A nanobody against a Streptomyces carrier domain

The starting design is a nanobody of 117 residues, modelled against the helices and an acidic loop of a carrier domain-containing protein from Streptomyces.

Target sequence: MTAAALLEILDDLRARPHAPDRAPVQHAALGYLTALVREGLDLDEQEPIPDDRPIGEVGVDSLLALELGDRIAEDIGVTLSAETLADQPTLRELADRLAAEVPAAAA

Starting design: QVQLQESGGGLVQPGGSLRLSCAASGSLLKFFVVGWYRQAPGKQRELVAAILFPEYTFYADSVKGRFTISRDNAKNTVYLQMNSLKPEDTAVYYCTAGRFLKREVYWGQGTQVTVSS

The predicted pose of the binder on its target:
Amino acid sequence: MTAAALLEILDDLRARPHAPDRAPVQHAALGYLTALVREGLDLDEQEPIPDDRPIGEVGVDSLLALELGDRIAEDIGVTLSAETLADQPTLRELADRLAAEVPAAAA
Amino acid sequence: QVQLQESGGGLVQPGGSLRLSCAASGSLLKFFVVGWYRQAPGKQRELVAAILFPEYTFYADSVKGRFTISRDNAKNTVYLQMNSLKPEDTAVYYCTAGRFLKREVYWGQGTQVTVSS
Repeated sequence: MTAAALLEILDDLRARPHAPDRAPVQHAALGYLTALVREGLDLDEQEPIPDDRPIGEVGVDSLLALELGDRIAEDIGVTLSAETLADQPTLRELADRLAAEVPAAAA
Repeated sequence: QVQLQESGGGLVQPGGSLRLSCAASGSLLKFFVVGWYRQAPGKQRELVAAILFPEYTFYADSVKGRFTISRDNAKNTVYLQMNSLKPEDTAVYYCTAGRFLKREVYWGQGTQVTVSS
């Protein structure tokens, strides 16, 4: 269900007839990142997670940040440096970066 | 740990409808992807529909417009409404629920759907 399903979803969003821009892919990437953080913090879907605050303020410590980086690389092939995560980006900023860097589907 | 149990499969004529249910033994609120796969004889298991928590639904091209996935968190249940069924929809349908970070994926036992005259 995990990496292959996520890549299929991202590819489906890019193939939609309305426009293959990053906005739908960014929204899916934001959902994925939010789910990872929510899982790492042991929250359920009712717990709000702001996407416009530094991830440290959301509760992402250095261990979780490393775990997120490893998972993202395994799931969608995007490498985020430890420096990038240590710079305290927002989830929205990370989602923008993922949407720009995730590989397009092969034909 | 959660257990998933599908129900609602059976034999139906082409053009008919079925509603599959997947009852979870625990809360689905902590699972950030729930979905349905199917496997026809001699074929690989394929993703049919999924809900990526909380807002995104995915459908395989072969079922778009005919199938609808939904979830009822109060009942810990995921549904697949299947309309306008075709013989090529014949398969065992599996419910799945998962978490991304811990790579915990749970599968049901499967329910047979047969579309035949």

Numbering runs sequentially along each chain and follows no antibody scheme. The binder's CDR1 lies along the target's loop at D42 to E45. CDR2 sets aromatic side chains against the helix bearing target E8, I9 and L13. CDR3 crosses target Y32, A35 and L36, hydrogen-bonds to target E39 through its backbone, and reaches target E74 and D75.

All structures and binding outcomes here are computational predictions, and none comes from an assay. Each variant applies one or more swaps to the current lead, the best design up to that point.

The first variant combines F53->W in CDR2 with R99->G and F100->E in CDR3. Binder F53 touches target R38 and E45, R99 touches target E39, and F100 lies against target T2, Y32, A35 and L36. The variant's predicted affinity sinks far below the current lead's, and no reliable pose emerges. A carboxylate on a largely nonpolar patch near E39 is a plausible cost, though the swaps cannot be judged separately.

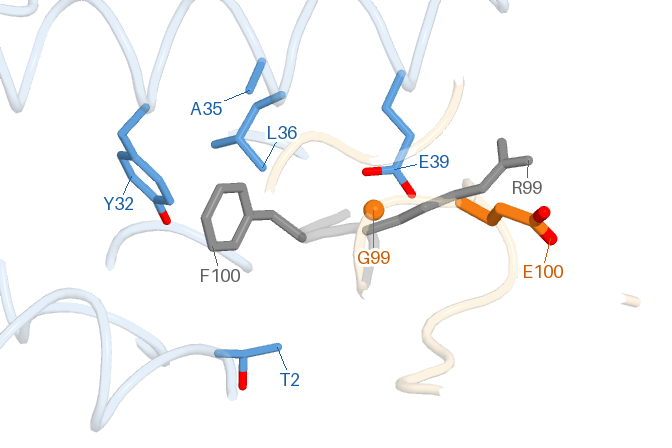
F100->E and R99->G laid onto the earlier pose near target Y32, L36 and E39, with old side chains gray, new ones orange and target residues blue. Throughout, dashed lines are the polar contacts of just the one model drawn; the text counts only contacts that most of the models share.

L29->F changes a CDR1 leucine that rests against target E45. The predicted effect is a plain impairment of binding. The model cannot place this variant with confidence, but a rigid ring may fit beside the target's loop less easily than a smaller, branched side chain.

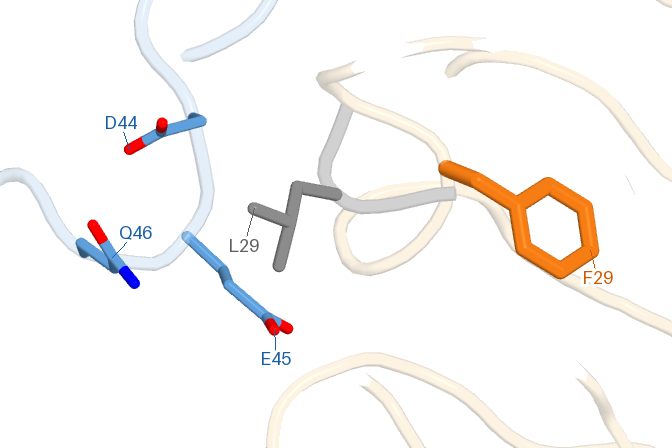
L29->F laid onto the earlier pose beside target D44, E45 and Q46.

F58->N replaces a CDR2 ring lying across target E8, I9 and D12. The variant is predicted to be a much worse binder than the current lead. Its pose is unresolved. A small polar amide probably cannot cover I9 and the neighboring helix surface as the ring does.

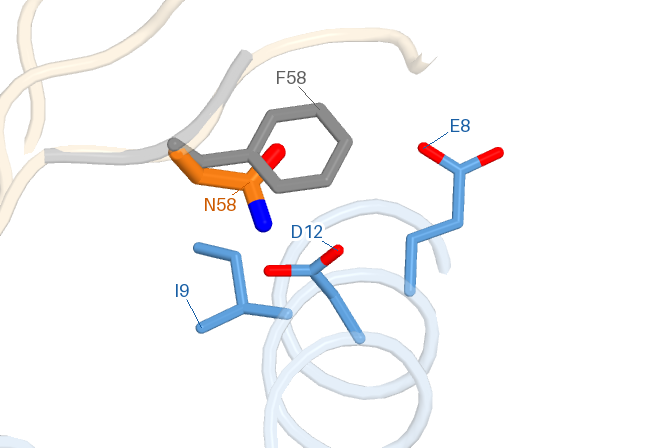
F58->N laid onto the earlier pose near target E8, I9 and D12.

F100->Y adds a hydroxyl to the CDR3 ring that meets target T2, Y32, A35 and L36. Computed binding is far weaker, with no dependable pose. The site may lack either room for the hydroxyl or a partner to replace the water it would shed on burial.

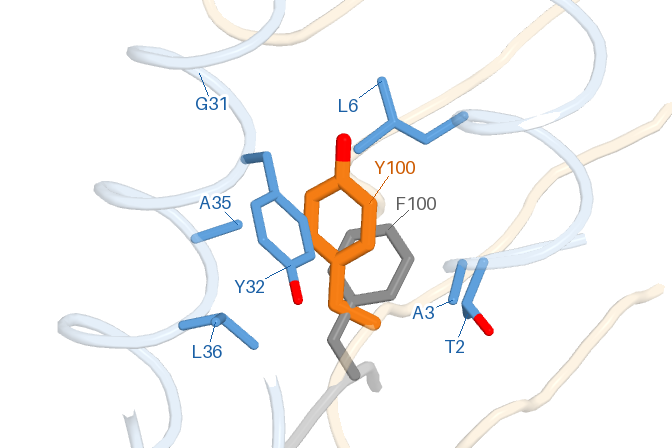
F100->Y among target T2, L6, Y32, A35 and L36.

P54->G changes a CDR2 proline that makes no lasting contact with the target. In the predictions, the swap renders the binder far more potent, and this variant becomes the current lead. The glycine only grazes target E45, but binder L29 gains target D44 and Q46, and binder F53 gains target A35. The benefit therefore seems indirect: removing proline's ring frees the backbone and may let nearby residues settle against the target.

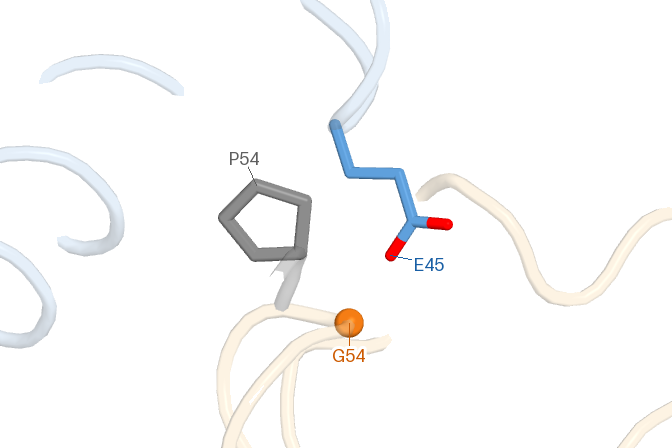
P54->G beside target E45.

L52->F enlarges a CDR2 side chain touching target A5 and I9. Introduced into the current lead, it produces a large predicted loss in binding. No trustworthy pose is available to explain this, although the ring may be hard to accommodate among its present neighbors.

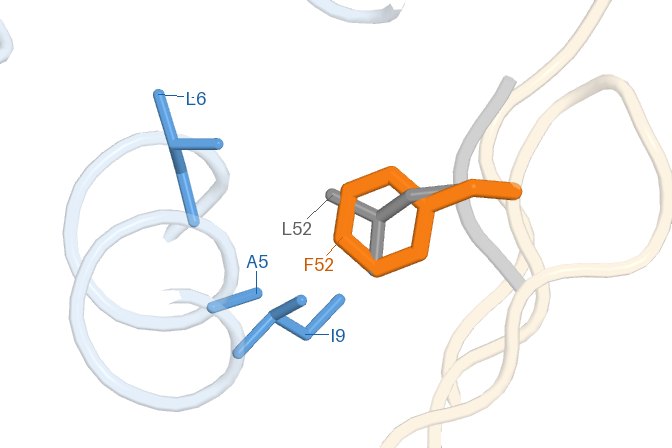
L52->F laid onto the earlier pose near target A5, L6 and I9.

G98->D gives a side chain to a CDR3 position with no stable target contact. The variant's computed affinity falls far below the current lead's, and its placement is uncertain. Contacts offer no explanation. The loop may need glycine's compactness or backbone freedom to present the residues that follow.

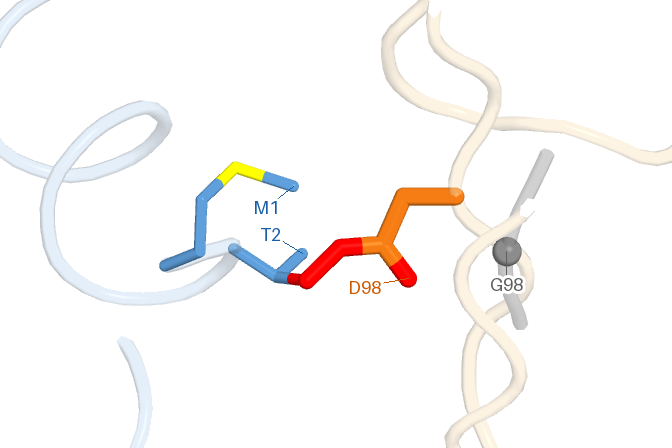
G98->D near target M1 and T2.

Another variant joins L52->F, F100->L and K102->S. Binder L52 touches target A5 and I9, F100 covers the patch around target Y32, and K102 forms a salt bridge with target E67. The predicted result is a plain impairment. F52 touches only I9, L100 gives up target T2, and S102 trades the salt bridge for a hydrogen bond to target E39. Binder R99 gains a salt bridge to E39, while binder F32 loses target R38 and E39. The losses appear to outweigh the gains, though no single swap can be blamed.

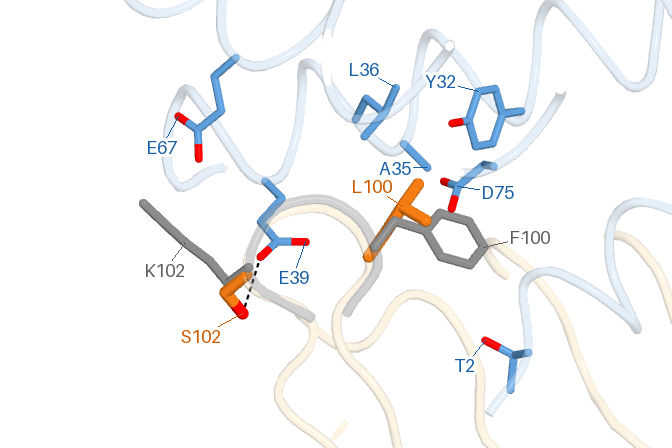
F100->L and K102->S near target Y32, L36, E39 and E67.

E55->R, R99->P and R103->D come together. Binder E55 hydrogen-bonds to target H27, R99 touches target E39, and R103 forms salt bridges with target E74 and D75 while lying close to the like-charged target R71. This variant is modelled as a far worse binder than the current lead, without a settled pose. Aspartate would face two acidic residues, and proline could distort CDR3, but neither effect is isolated.

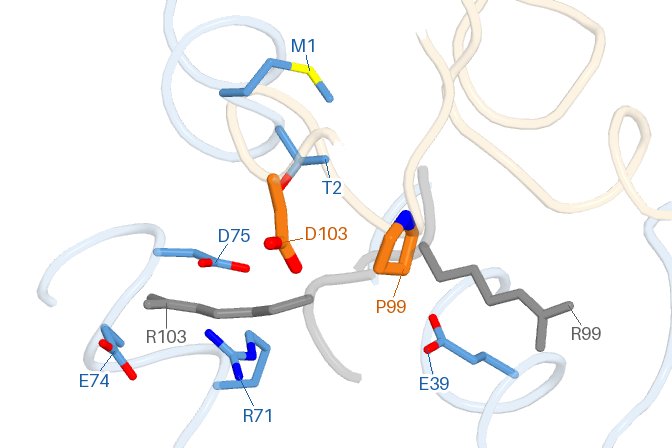
R103->D and R99->P laid onto the earlier pose near target E39, R71, E74 and D75.

F100->L is tested alone, replacing the ring that contacts target T2, Y32, A35 and L36. Computed binding is plainly weaker. Leucine loses L36, and in CDR1 binder L29 loses its contacts with target D44 and E45, including a backbone hydrogen bond. With the other residues unchanged, the smaller side chain seems to alter how the whole binder sits.

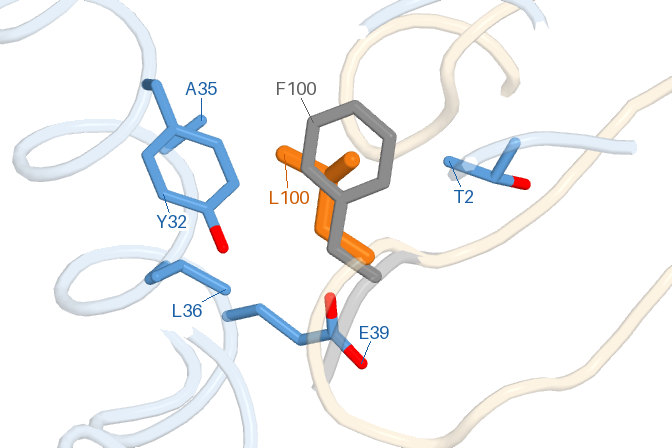
F100->L against target T2, Y32, A35, L36 and E39.

G54->R, E55->V and R103->K change CDR2 and CDR3 at once. Binder G54 brushes target E45, E55 bonds to target H27, and R103 pairs with target E74 and D75. Together the swaps are expected to leave the binder far less potent, and the pose is undetermined. Lysine keeps the positive charge, but valine's side chain cannot hydrogen-bond and arginine may crowd position 54. Any of the changes could contribute.

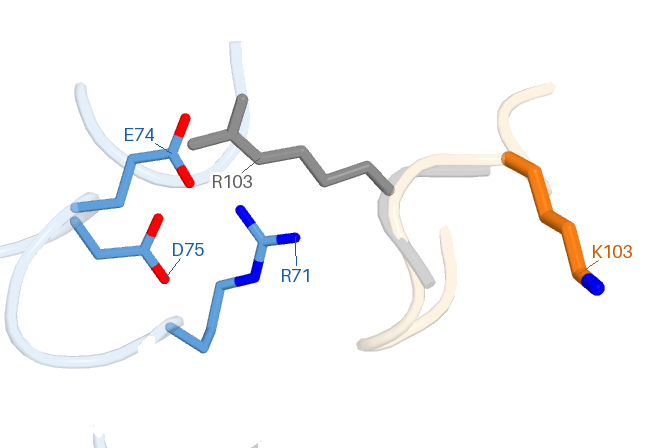
R103->K laid onto the earlier pose near target R71, E74 and D75.

L29->F is tried in the G54 design, where the leucine lies along target D44, E45 and Q46 and shares a backbone hydrogen bond with E45. Here the swap produces a large predicted loss in binding, again without a reliable pose. Both backgrounds favor leucine, which suggests that shape matters more than hydrophobic bulk beside this loop.

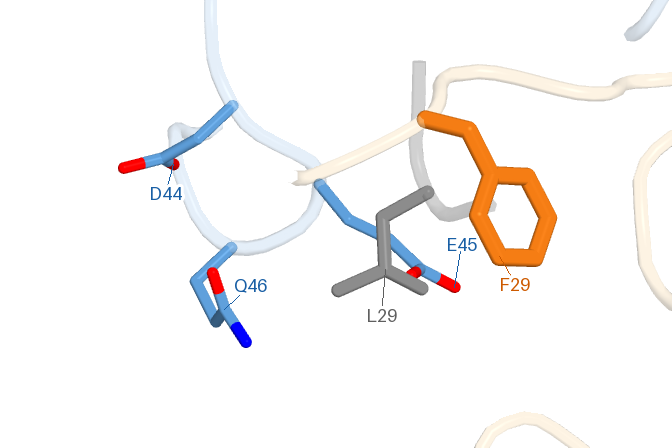
L29->F beside target D44, E45 and Q46.

F32->M in CDR1 accompanies R99->G and L101->P. Binder F32 touches target A35, R38, E39 and E45, and R99 touches E39. Binder L101 meets target L36, E39 and E67, with backbone hydrogen bonds to target E39 and R71. Predicted affinity drops far below the current lead's, and the model finds no convincing placement. Proline has no backbone NH to donate to E39, a likely liability, though the other swaps may share the cost.

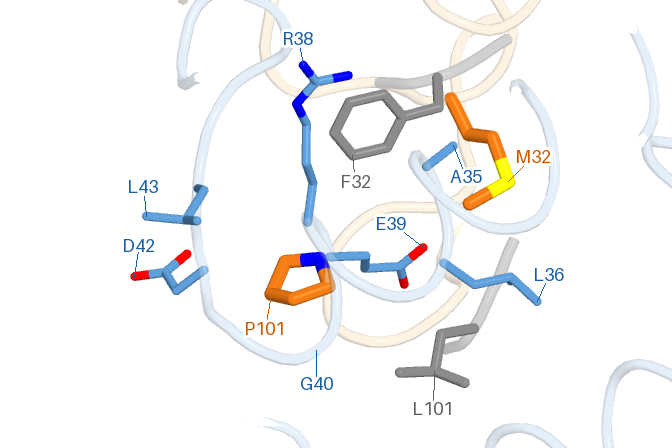
L101->P and F32->M laid onto the earlier pose near target A35, L36, R38 and E39.

F32->S is combined with L52->F and F100->L. Binder F32 lies against target A35, R38, E39 and E45, L52 against target A5 and I9, and F100 against target T2, Y32, A35 and L36. The prediction is a large improvement, and all three swaps pass into the current lead. S32 only skims A35 and E39, and L100 keeps Y32 and its backbone bond to E39. F52 now spans target T2, A5, L6 and I9. Binder G54 gains a backbone hydrogen bond to E45 and binder F58 gains A5, while binder V33 loses target M1 and T2.

L52->F and F100->L are each predicted to weaken binding alone, and also together alongside K102->S, so their value depends on context. Shrinking positions 32 and 100 may make room for the ring at 52 and let CDR2 sit closer. F32->S is never tested alone, so the credit belongs to the combination.

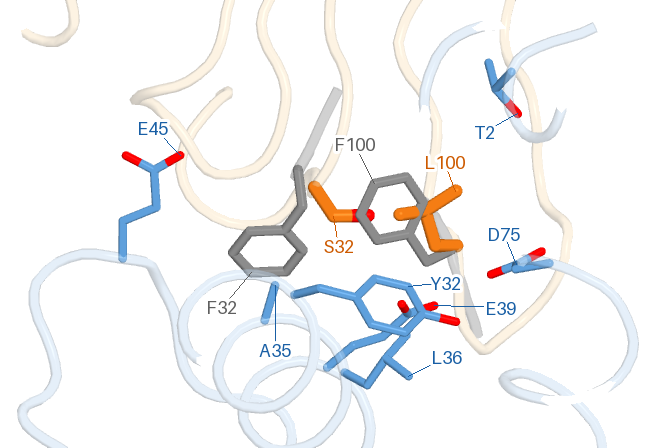
F100->L and F32->S near target Y32, A35, L36, E39 and E45.

G54->N alters the residue whose backbone now bonds to target E45. The variant is predicted to be a far worse binder than the current lead. Asparagine makes no lasting target contact, and binder L29 loses target D44, Q46 and its backbone bond to E45. A gained salt bridge from binder R103 to target D75 evidently does not compensate. As with proline, a side chain here seems to hinder the fit against the acidic loop.

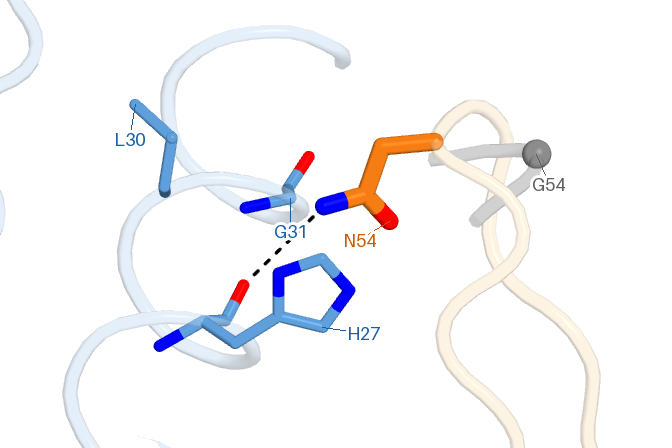
G54->N near target H27, L30 and G31, with the old binder laid onto the new pose.

F58->L replaces the ring covering target A5, E8 and I9. Computed binding is far weaker. Leucine reaches the same residues, and binder F52 loses target T2, a modest change that hardly explains so large a drop. Taken with the asparagine variant, this suggests that the helix needs a broad, flat side chain, and that hydrophobicity alone is insufficient.

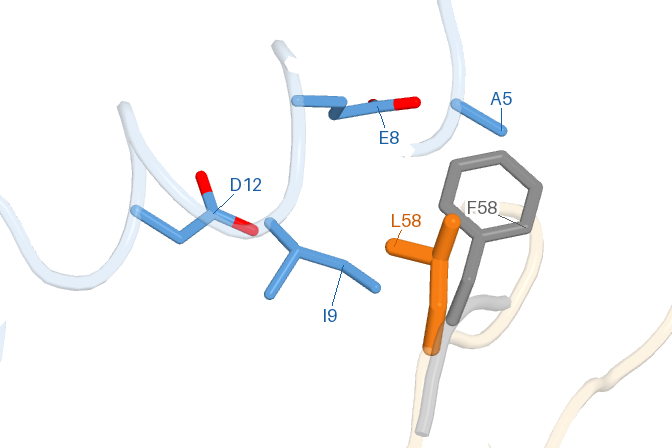
F58->L against target A5, E8, I9 and D12.

F53->S, F58->L and K102->R are made together. Binder F53 sits against target L6, G31, Y32 and A35, F58 covers target A5, E8 and I9, and K102 pairs with target E67. The variant is predicted to be much less potent than the current lead. The pose shifts: S53 hydrogen-bonds to target R38, L58 touches target I9 and A28, R102 lacks the E67 salt bridge, and binder L29 loses contacts along the acidic loop. Removing both rings probably unseats CDR2, though F58->L already carries a large predicted penalty alone.

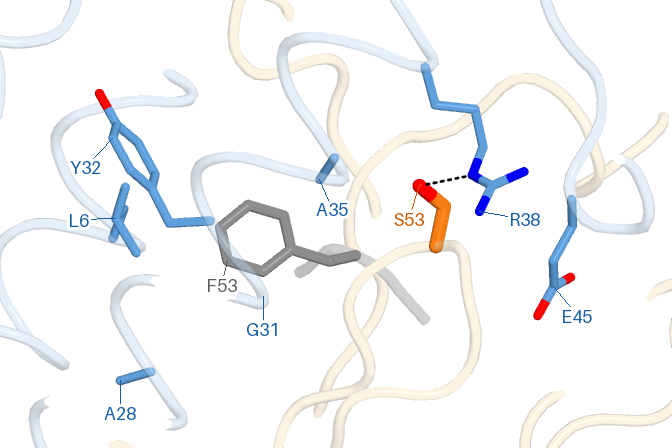
F53->S near target L6, G31, Y32, A35 and R38.

The best design overall carries F32->S, L52->F, P54->G and F100->L. It is predicted to bind far better than the starting design, with a confidently modelled interface.

Final design: QVQLQESGGGLVQPGGSLRLSCAASGSLLKFSVVGWYRQAPGKQRELVAAIFFGEYTFYADSVKGRFTISRDNAKNTVYLQMNSLKPEDTAVYYCTAGRLLKREVYWGQGTQVTVSS

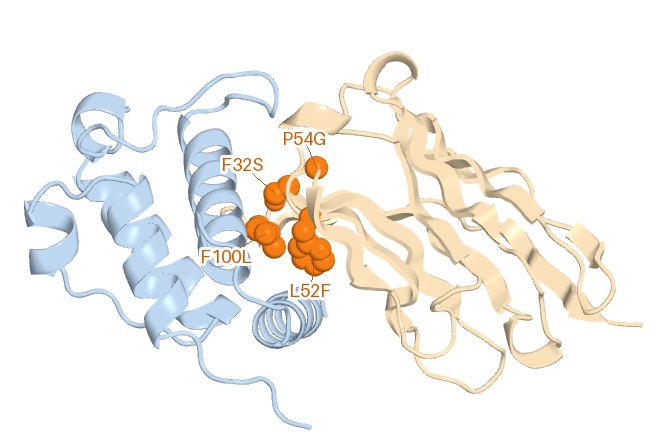
The whole final complex, with the target pale blue, the binder pale orange and side chains that differ from the start as orange spheres.

On the target's helices, the predictions favor an aromatic CDR2. Binder F52, F53, Y56 and F58 cover the surface around target A5, L6, I9, L13 and Y32, while binder E55 bonds to target H27. The evidence for a ring is most direct at 58. Phenylalanine at 52 and leucine at 100 are favored only together with serine at 32.

At the acidic loop, the predictions favor leucine at binder position 29 and glycine at 54, both bonding to target E45 through the backbone. Binder K30 and the binder's framework R71 add salt bridges to target D42 and E45. In CDR3, the backbone of residues 100 to 102 holds target E39, and L101 meets target L36 and L68. Basic side chains at 99, 102 and 103 pair with target E39, E67 and E74, though their individual worth is untested.

The predictions disfavor phenylalanine at binder position 29, proline or asparagine at 54, leucine or asparagine at 58, aspartate at 98 and tyrosine at 100. Variants that put prolines or other acidic residues into CDR3 also fare poorly in the models, always in company with further swaps.